Changes to a minibinder for a calponin-homology domain

A phenylalanine on one of the target's helices was the landmark of this site, lying among methionines and near an acidic stretch. The target was a calponin-homology (CH) domain-containing protein from Saccharomycetales, and the binder a helical design of 71 residues. All complexes were modeled, and all binding outcomes were predictions drawn from them.

Target sequence: MSYYTRKEPTASGQNASTNLDQDLHLSRDAKYKKSEAEVKEWIFSTLNVPQQKVQEFEHHQQDLIDILKDGEFLCKLGDLALPGGPTKKYKNSRMPFVQMENISFFLQTCEHLEVPHDEIFQTIDLFERSDPYQVIITLISFSRRANEKTAKIPVMGPKVVKVKPQVPKKPLSLRN

Starting binder: MSPEERREELEERFMAAYKLMKDIYREIRELERRGDKSPESRERMEILKRLYKELEKEFQKLMEKIRKLMQ

The predicted pose of the binder on its target:
């Protein structure tokens, strides 16, 4: 399996020092798989998640979408970025309604922080795993806006790279 | 109406809205994946996005109502 080869002619500029920068020719699923562990580590570090809990997630082979689905970590991030904001109301629960409400509180926080609408995931992207990579896009954009408010949230991923695509298409560059 | 009956009604409306949102979202993503730029496909995309936005508003209102009943 090659992470650097795409078989379809879909298009898709970035250079940077992270795994995300090597994604120019990968499908969205491949980009997710390449980057999700890095995003998990950023979350665990930012929220000071106890190592015992981190090891428990690893033992059960839980990926980024698995650990975010109940909305707890998302709302903890929101509380750091916007104290007293929408995420303060979140509750831990196994009930899907409550989990989707938690996710909604985080998405509202992204809007308050002025994350661009096209960079904010839909609840369905996370909860149904329909577009896991969009969740990563949101978290990167969130980290930049949140870092402007507090040093407690470090910026994740490459800084804004002003690379214009040769073809004005999707963010992925065309190999042919 | 009892609080339990009102909560059940709101939960039914919540689940119905979510189901419709999933169906519409799937079709939006399918149209985007196909990349069909015909006027017909563009018009359908705009209709679906407007409908999704209206359902999302209803979804959020229902969440708030159910939350208040759980307090």

The binder's first helix ran from the target's F97 and M100 toward its I124, D125 and E128. The second reached the target's F97, E101, S104 and Q122. Each step changed the incumbent, the best design so far, and was judged against it.

Step 1. F14L was predicted to destabilize the complex severely. On the binder's first helix, F14 had rested against the target's F97 and M100; with leucine, the model found no reliable binding arrangement. Leucine is also hydrophobic, so the ring's breadth and flatness probably mattered.

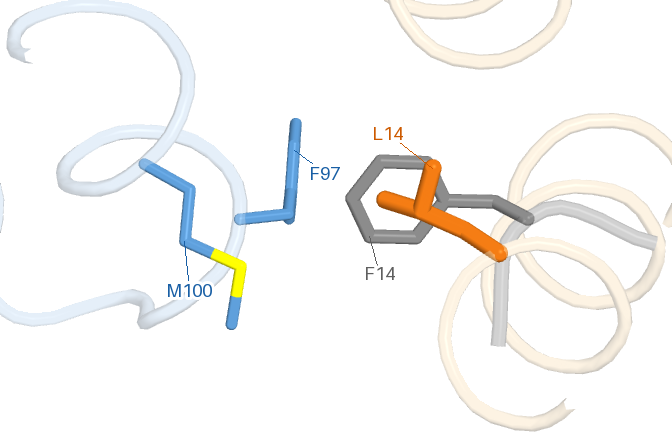
F14L beside target F97 and M100, with the old side chain gray, the new one orange and target residues blue. Only one of the repeated predictions is pictured each time, with dashes for its possible hydrogen bonds; the text goes by what most predictions agree on, which may be fewer bonds.

Step 2. The computed effect of F14N on binding was strongly unfavorable. The binder again could not be placed with confidence. A small polar amide was presumably a poor cover for the nonpolar surface of target F97 and M100.

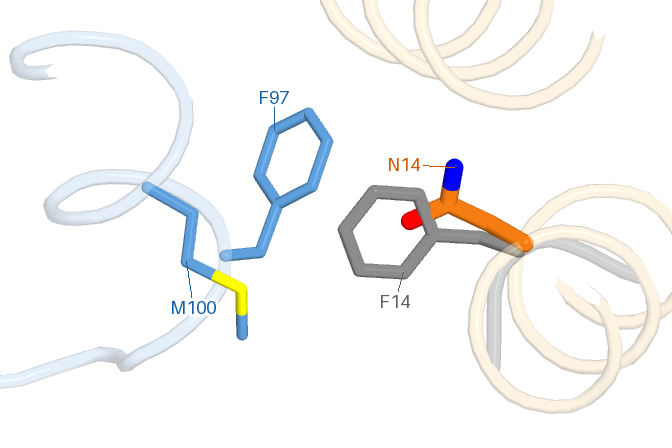
F14N, overlaid on the earlier pose, with target F97 and M100.

Step 3. R67M yielded a much looser binder in the prediction. R67, on the second helix, had lain against the target's E101 and formed a salt bridge with it. Methionine offered a long chain without the charge, which may explain why no dependable pose emerged.

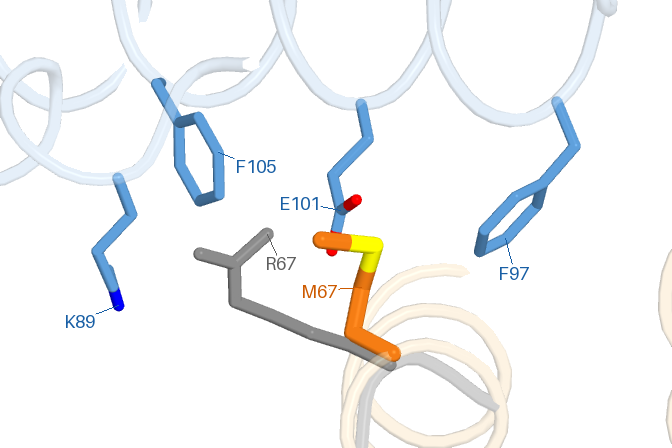
R67M, overlaid on the earlier pose, with target K89, F97, E101 and F105.

Step 4. After F14Y, the binder was expected to hold the target far more loosely than the incumbent did. Although the ring remained, its placement became uncertain. The added hydroxyl may have lacked room or a polar partner near target F97 and M100, suggesting that both shape and nonpolar character counted here.

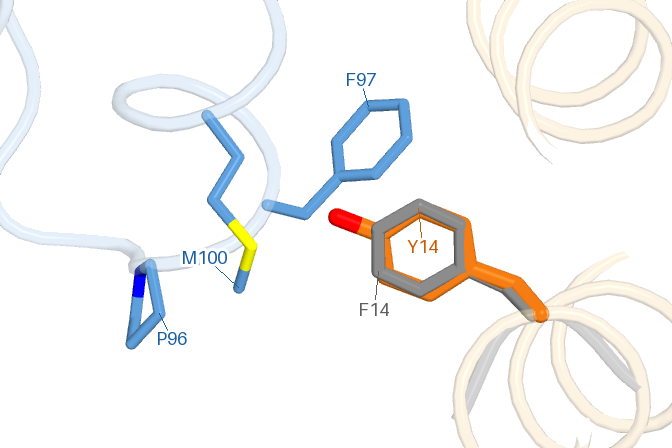
F14Y, overlaid on the earlier pose, with target P96, F97 and M100.

Step 5. E11L increased the binder's predicted affinity. E11, about a turn from F14, had made no lasting contact, whereas leucine settled against the target's M95 and F97, plausibly extending the hydrophobic patch. The pose shifted, and binder K22 gained a salt bridge to target E128. This design became the incumbent.

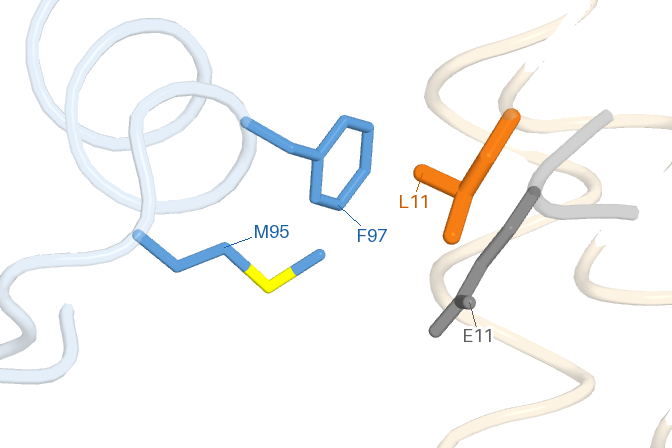
E11L with target M95 and F97.

Step 6. With Y18E, the target was predicted to find the binder a far looser partner. Y18, midway along the first helix, had lain against target M100, I124 and E128 and hydrogen-bonded to E128. No trustworthy pose remained, probably because glutamate removed the ring and brought a negative charge toward another.

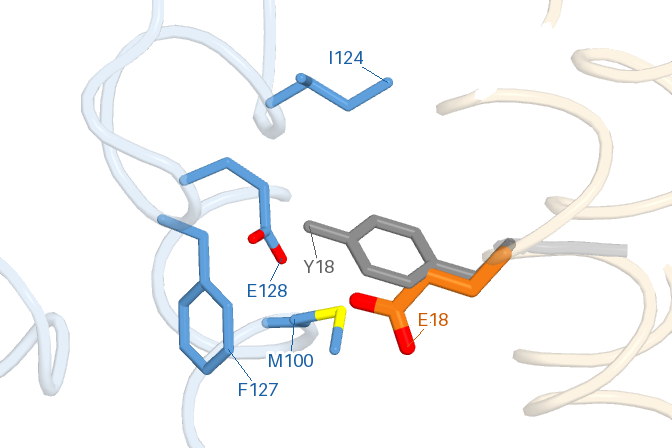
Y18E, overlaid on the earlier pose, with target M100, I124, F127 and E128.

Step 7. Y18F greatly destabilized the modeled complex. Phenylalanine kept the tyrosine's neighbors and also reached target F127, but could not hydrogen-bond to E128. The binder moved: its Y52 gained packing against target Q122, while its Y25 lost packing against Q122 and D125. The hydroxyl apparently helped hold the helix in position.

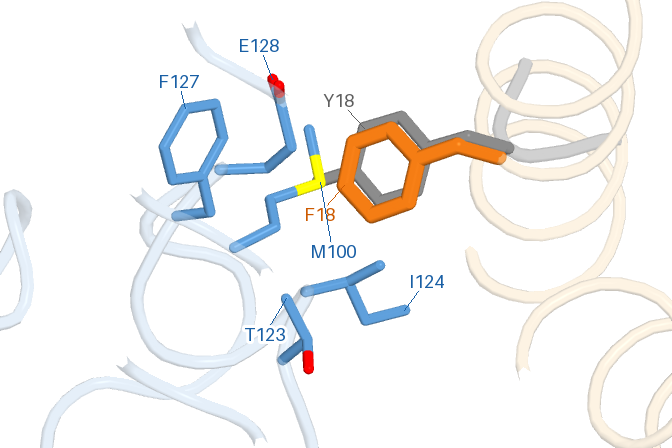
Y18F, with the old binder overlaid on the new pose, near target M100, I124, F127 and E128.

Step 8. The predicted effect of M63L was strongly unfavorable. From the second helix, M63 had touched target F97, M100, E101 and S104; leucine left the binding geometry unresolved. A flexible, unbranched chain may have fitted among these residues where a shorter, branched one could not.

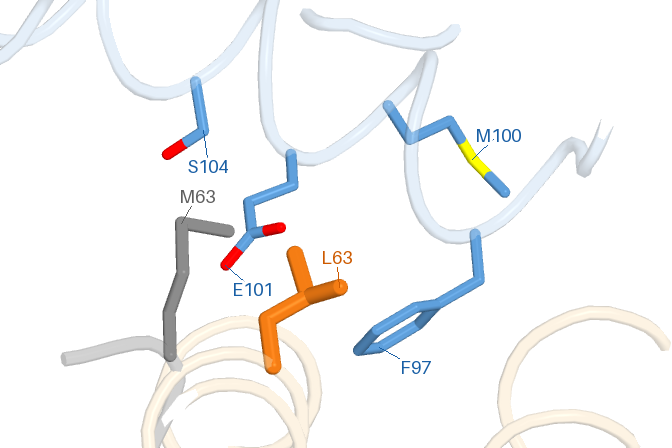
M63L with target F97, M100, E101 and S104.

Step 9. R67Y gave a far looser binder by computation. Tyrosine lay against target K89 and E101, ending the arginine's like-charge approach to K89 but also its salt bridge with E101. As the pose shifted, binder Y25 lost its packing with target Q122, and binder F59 with target M100. Together with R67M, this suggested that the charge pair outweighed any repulsion.

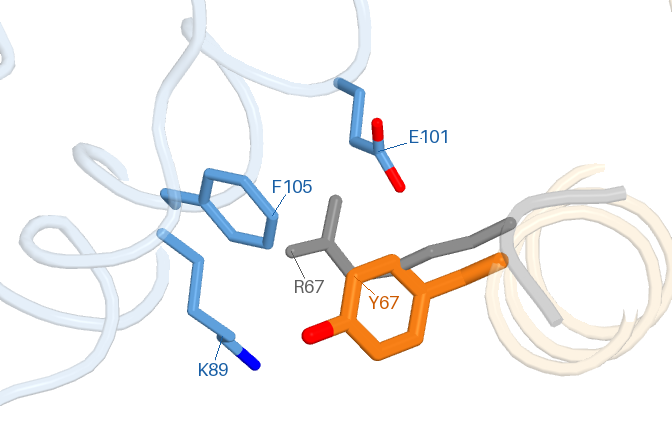
R67Y with target K89, E101 and F105.

Step 10. After Y52I, the modeled binder held on much more loosely than the incumbent. Y52, on the second helix, had hydrogen-bonded to target Q122 and leaned on I124. Isoleucine only grazed Q122 in an altered pose, presumably lacking both the reach and the polar tip required.

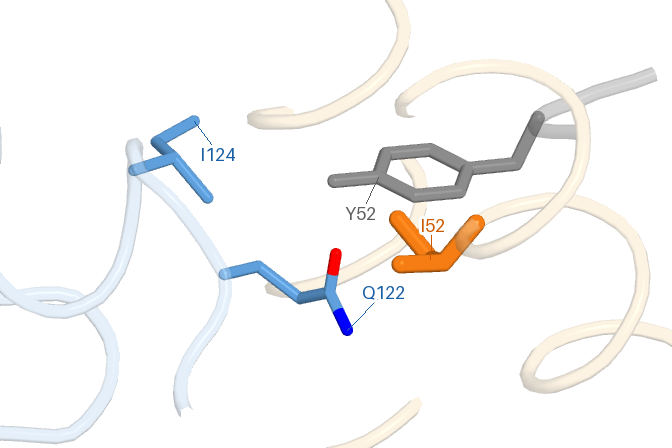
Y52I with target Q122 and I124.

Step 11. Y25N decreased the predicted affinity. On the first helix, Y25 had covered target Q122, I124 and D125 and hydrogen-bonded to D125. Asparagine retained only I124 of these and bonded to target Y4 instead. In the shifted pose, binder K22 lost I124, while binder Y52 gained packing against Q122. The new contacts seemingly could not replace those of the ring.

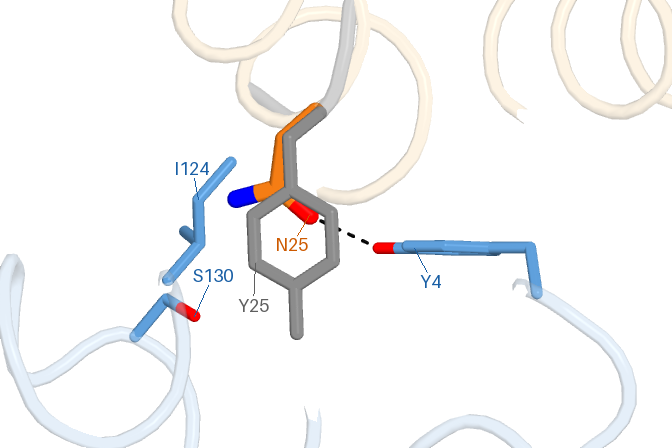
Y25N, with the old binder overlaid on the new pose, near target Y4, I124 and S130.

Step 12. With E56N, the target was expected to find the binder a tighter partner. E56, on the second helix, had only brushed target Q122, and asparagine made no steady contact. Nearby, binder Y52 gained packing against Q122, so the benefit may have been indirect, although that gain had also appeared in poorer designs. The change was carried forward alongside E11L.

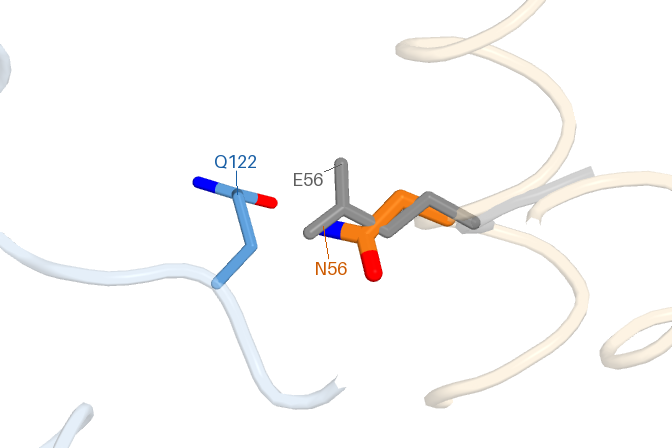
E56N with target Q122.

Step 13. I66Y was computed to destabilize the complex greatly. Tyrosine met target F97 just as isoleucine had, but binder M70, a turn along the second helix, lost its contact with that residue. The larger ring may have crowded its neighbor away.

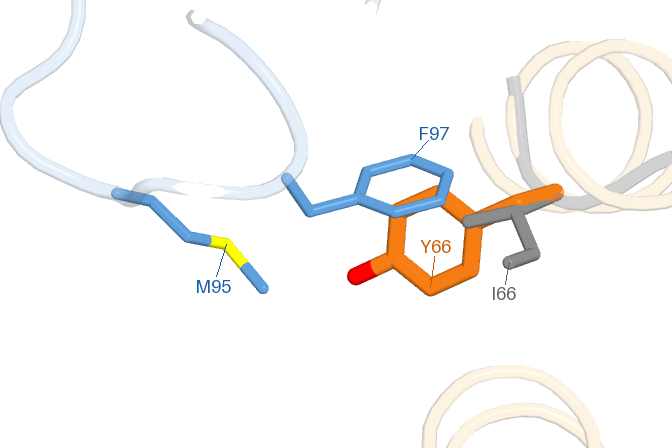
I66Y, with the old binder overlaid on the new pose, near target M95 and F97.

Step 14. The predicted effect of R29Q was unfavorable. R29, late in the first helix, had only skimmed target S130 and D131 in the incumbent; glutamine skimmed D125 and S130. The pose moved, and binder Y52 lost its packing against target Q122. Positive charge may have suited this acidic edge, since R29 had formed a salt bridge with D131 in the starting model.

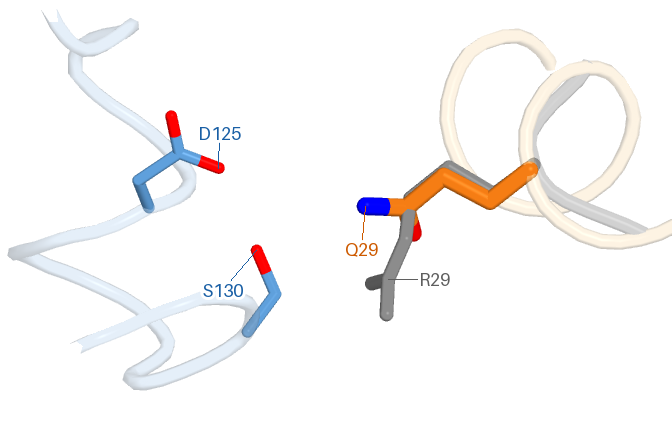
R29Q, with the old binder overlaid on the new pose, near target D125 and S130.

Step 15. E32A yielded a binder predicted to be roughly equivalent to the incumbent. The pose shifted, but neither side chain at this first-helix position had a lasting target contact, which fitted the neutral result. The change was not kept.

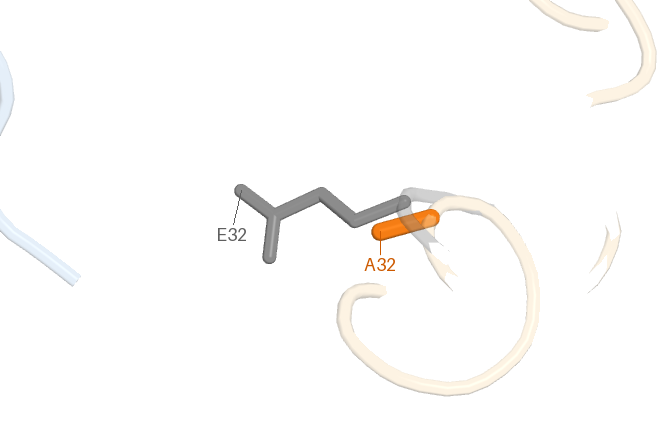
E32A, with no target residue close enough to be drawn.

Step 16. After R7F, the binder was expected to hold the target about as tightly as the incumbent did. R7, early in the first helix, had no steady partner, and phenylalanine merely grazed target M95, probably burying too little surface to matter. The incumbent stayed.

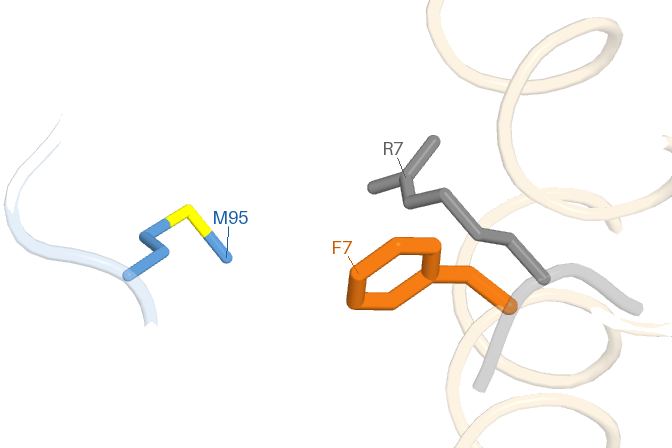
R7F with target M95.

The best design overall was E11L+E56N. It had a confidently modeled interface and was predicted to bind far better than the starting design.

Final binder: MSPEERREELLERFMAAYKLMKDIYREIRELERRGDKSPESRERMEILKRLYKELNKEFQKLMEKIRKLMQ

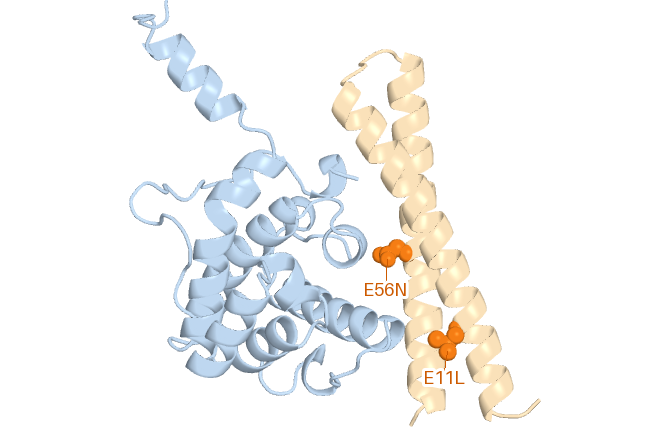
The final complex, with the target pale blue, the binder pale orange and the changed side chains L11 and N56 as orange spheres.

The predictions favored a closely fitted nonpolar cluster around the target's M95, F97 and M100: leucine at binder position 11, phenylalanine at 14, methionine at 63 and isoleucine at 66, supported by F59 and M70. Around the target's Q122, I124, D125 and E128, they favored tyrosines at binder positions 18, 25 and 52, each supplying a ring and a hydrogen bond. Positive charge suited binder position 67, opposite target E101, and apparently 29, while neutral asparagine was preferred to glutamate at 56. Binder K22 paired with target E128 and binder Q60 bonded to target S104, though neither was varied.

The models argued against reshaping the cluster's existing side chains, even conservatively, against replacing those tyrosines or removing the hydroxyl at 18, and against giving up the charge at 67. The changes tried at binder positions 7 and 32 offered no predicted gain.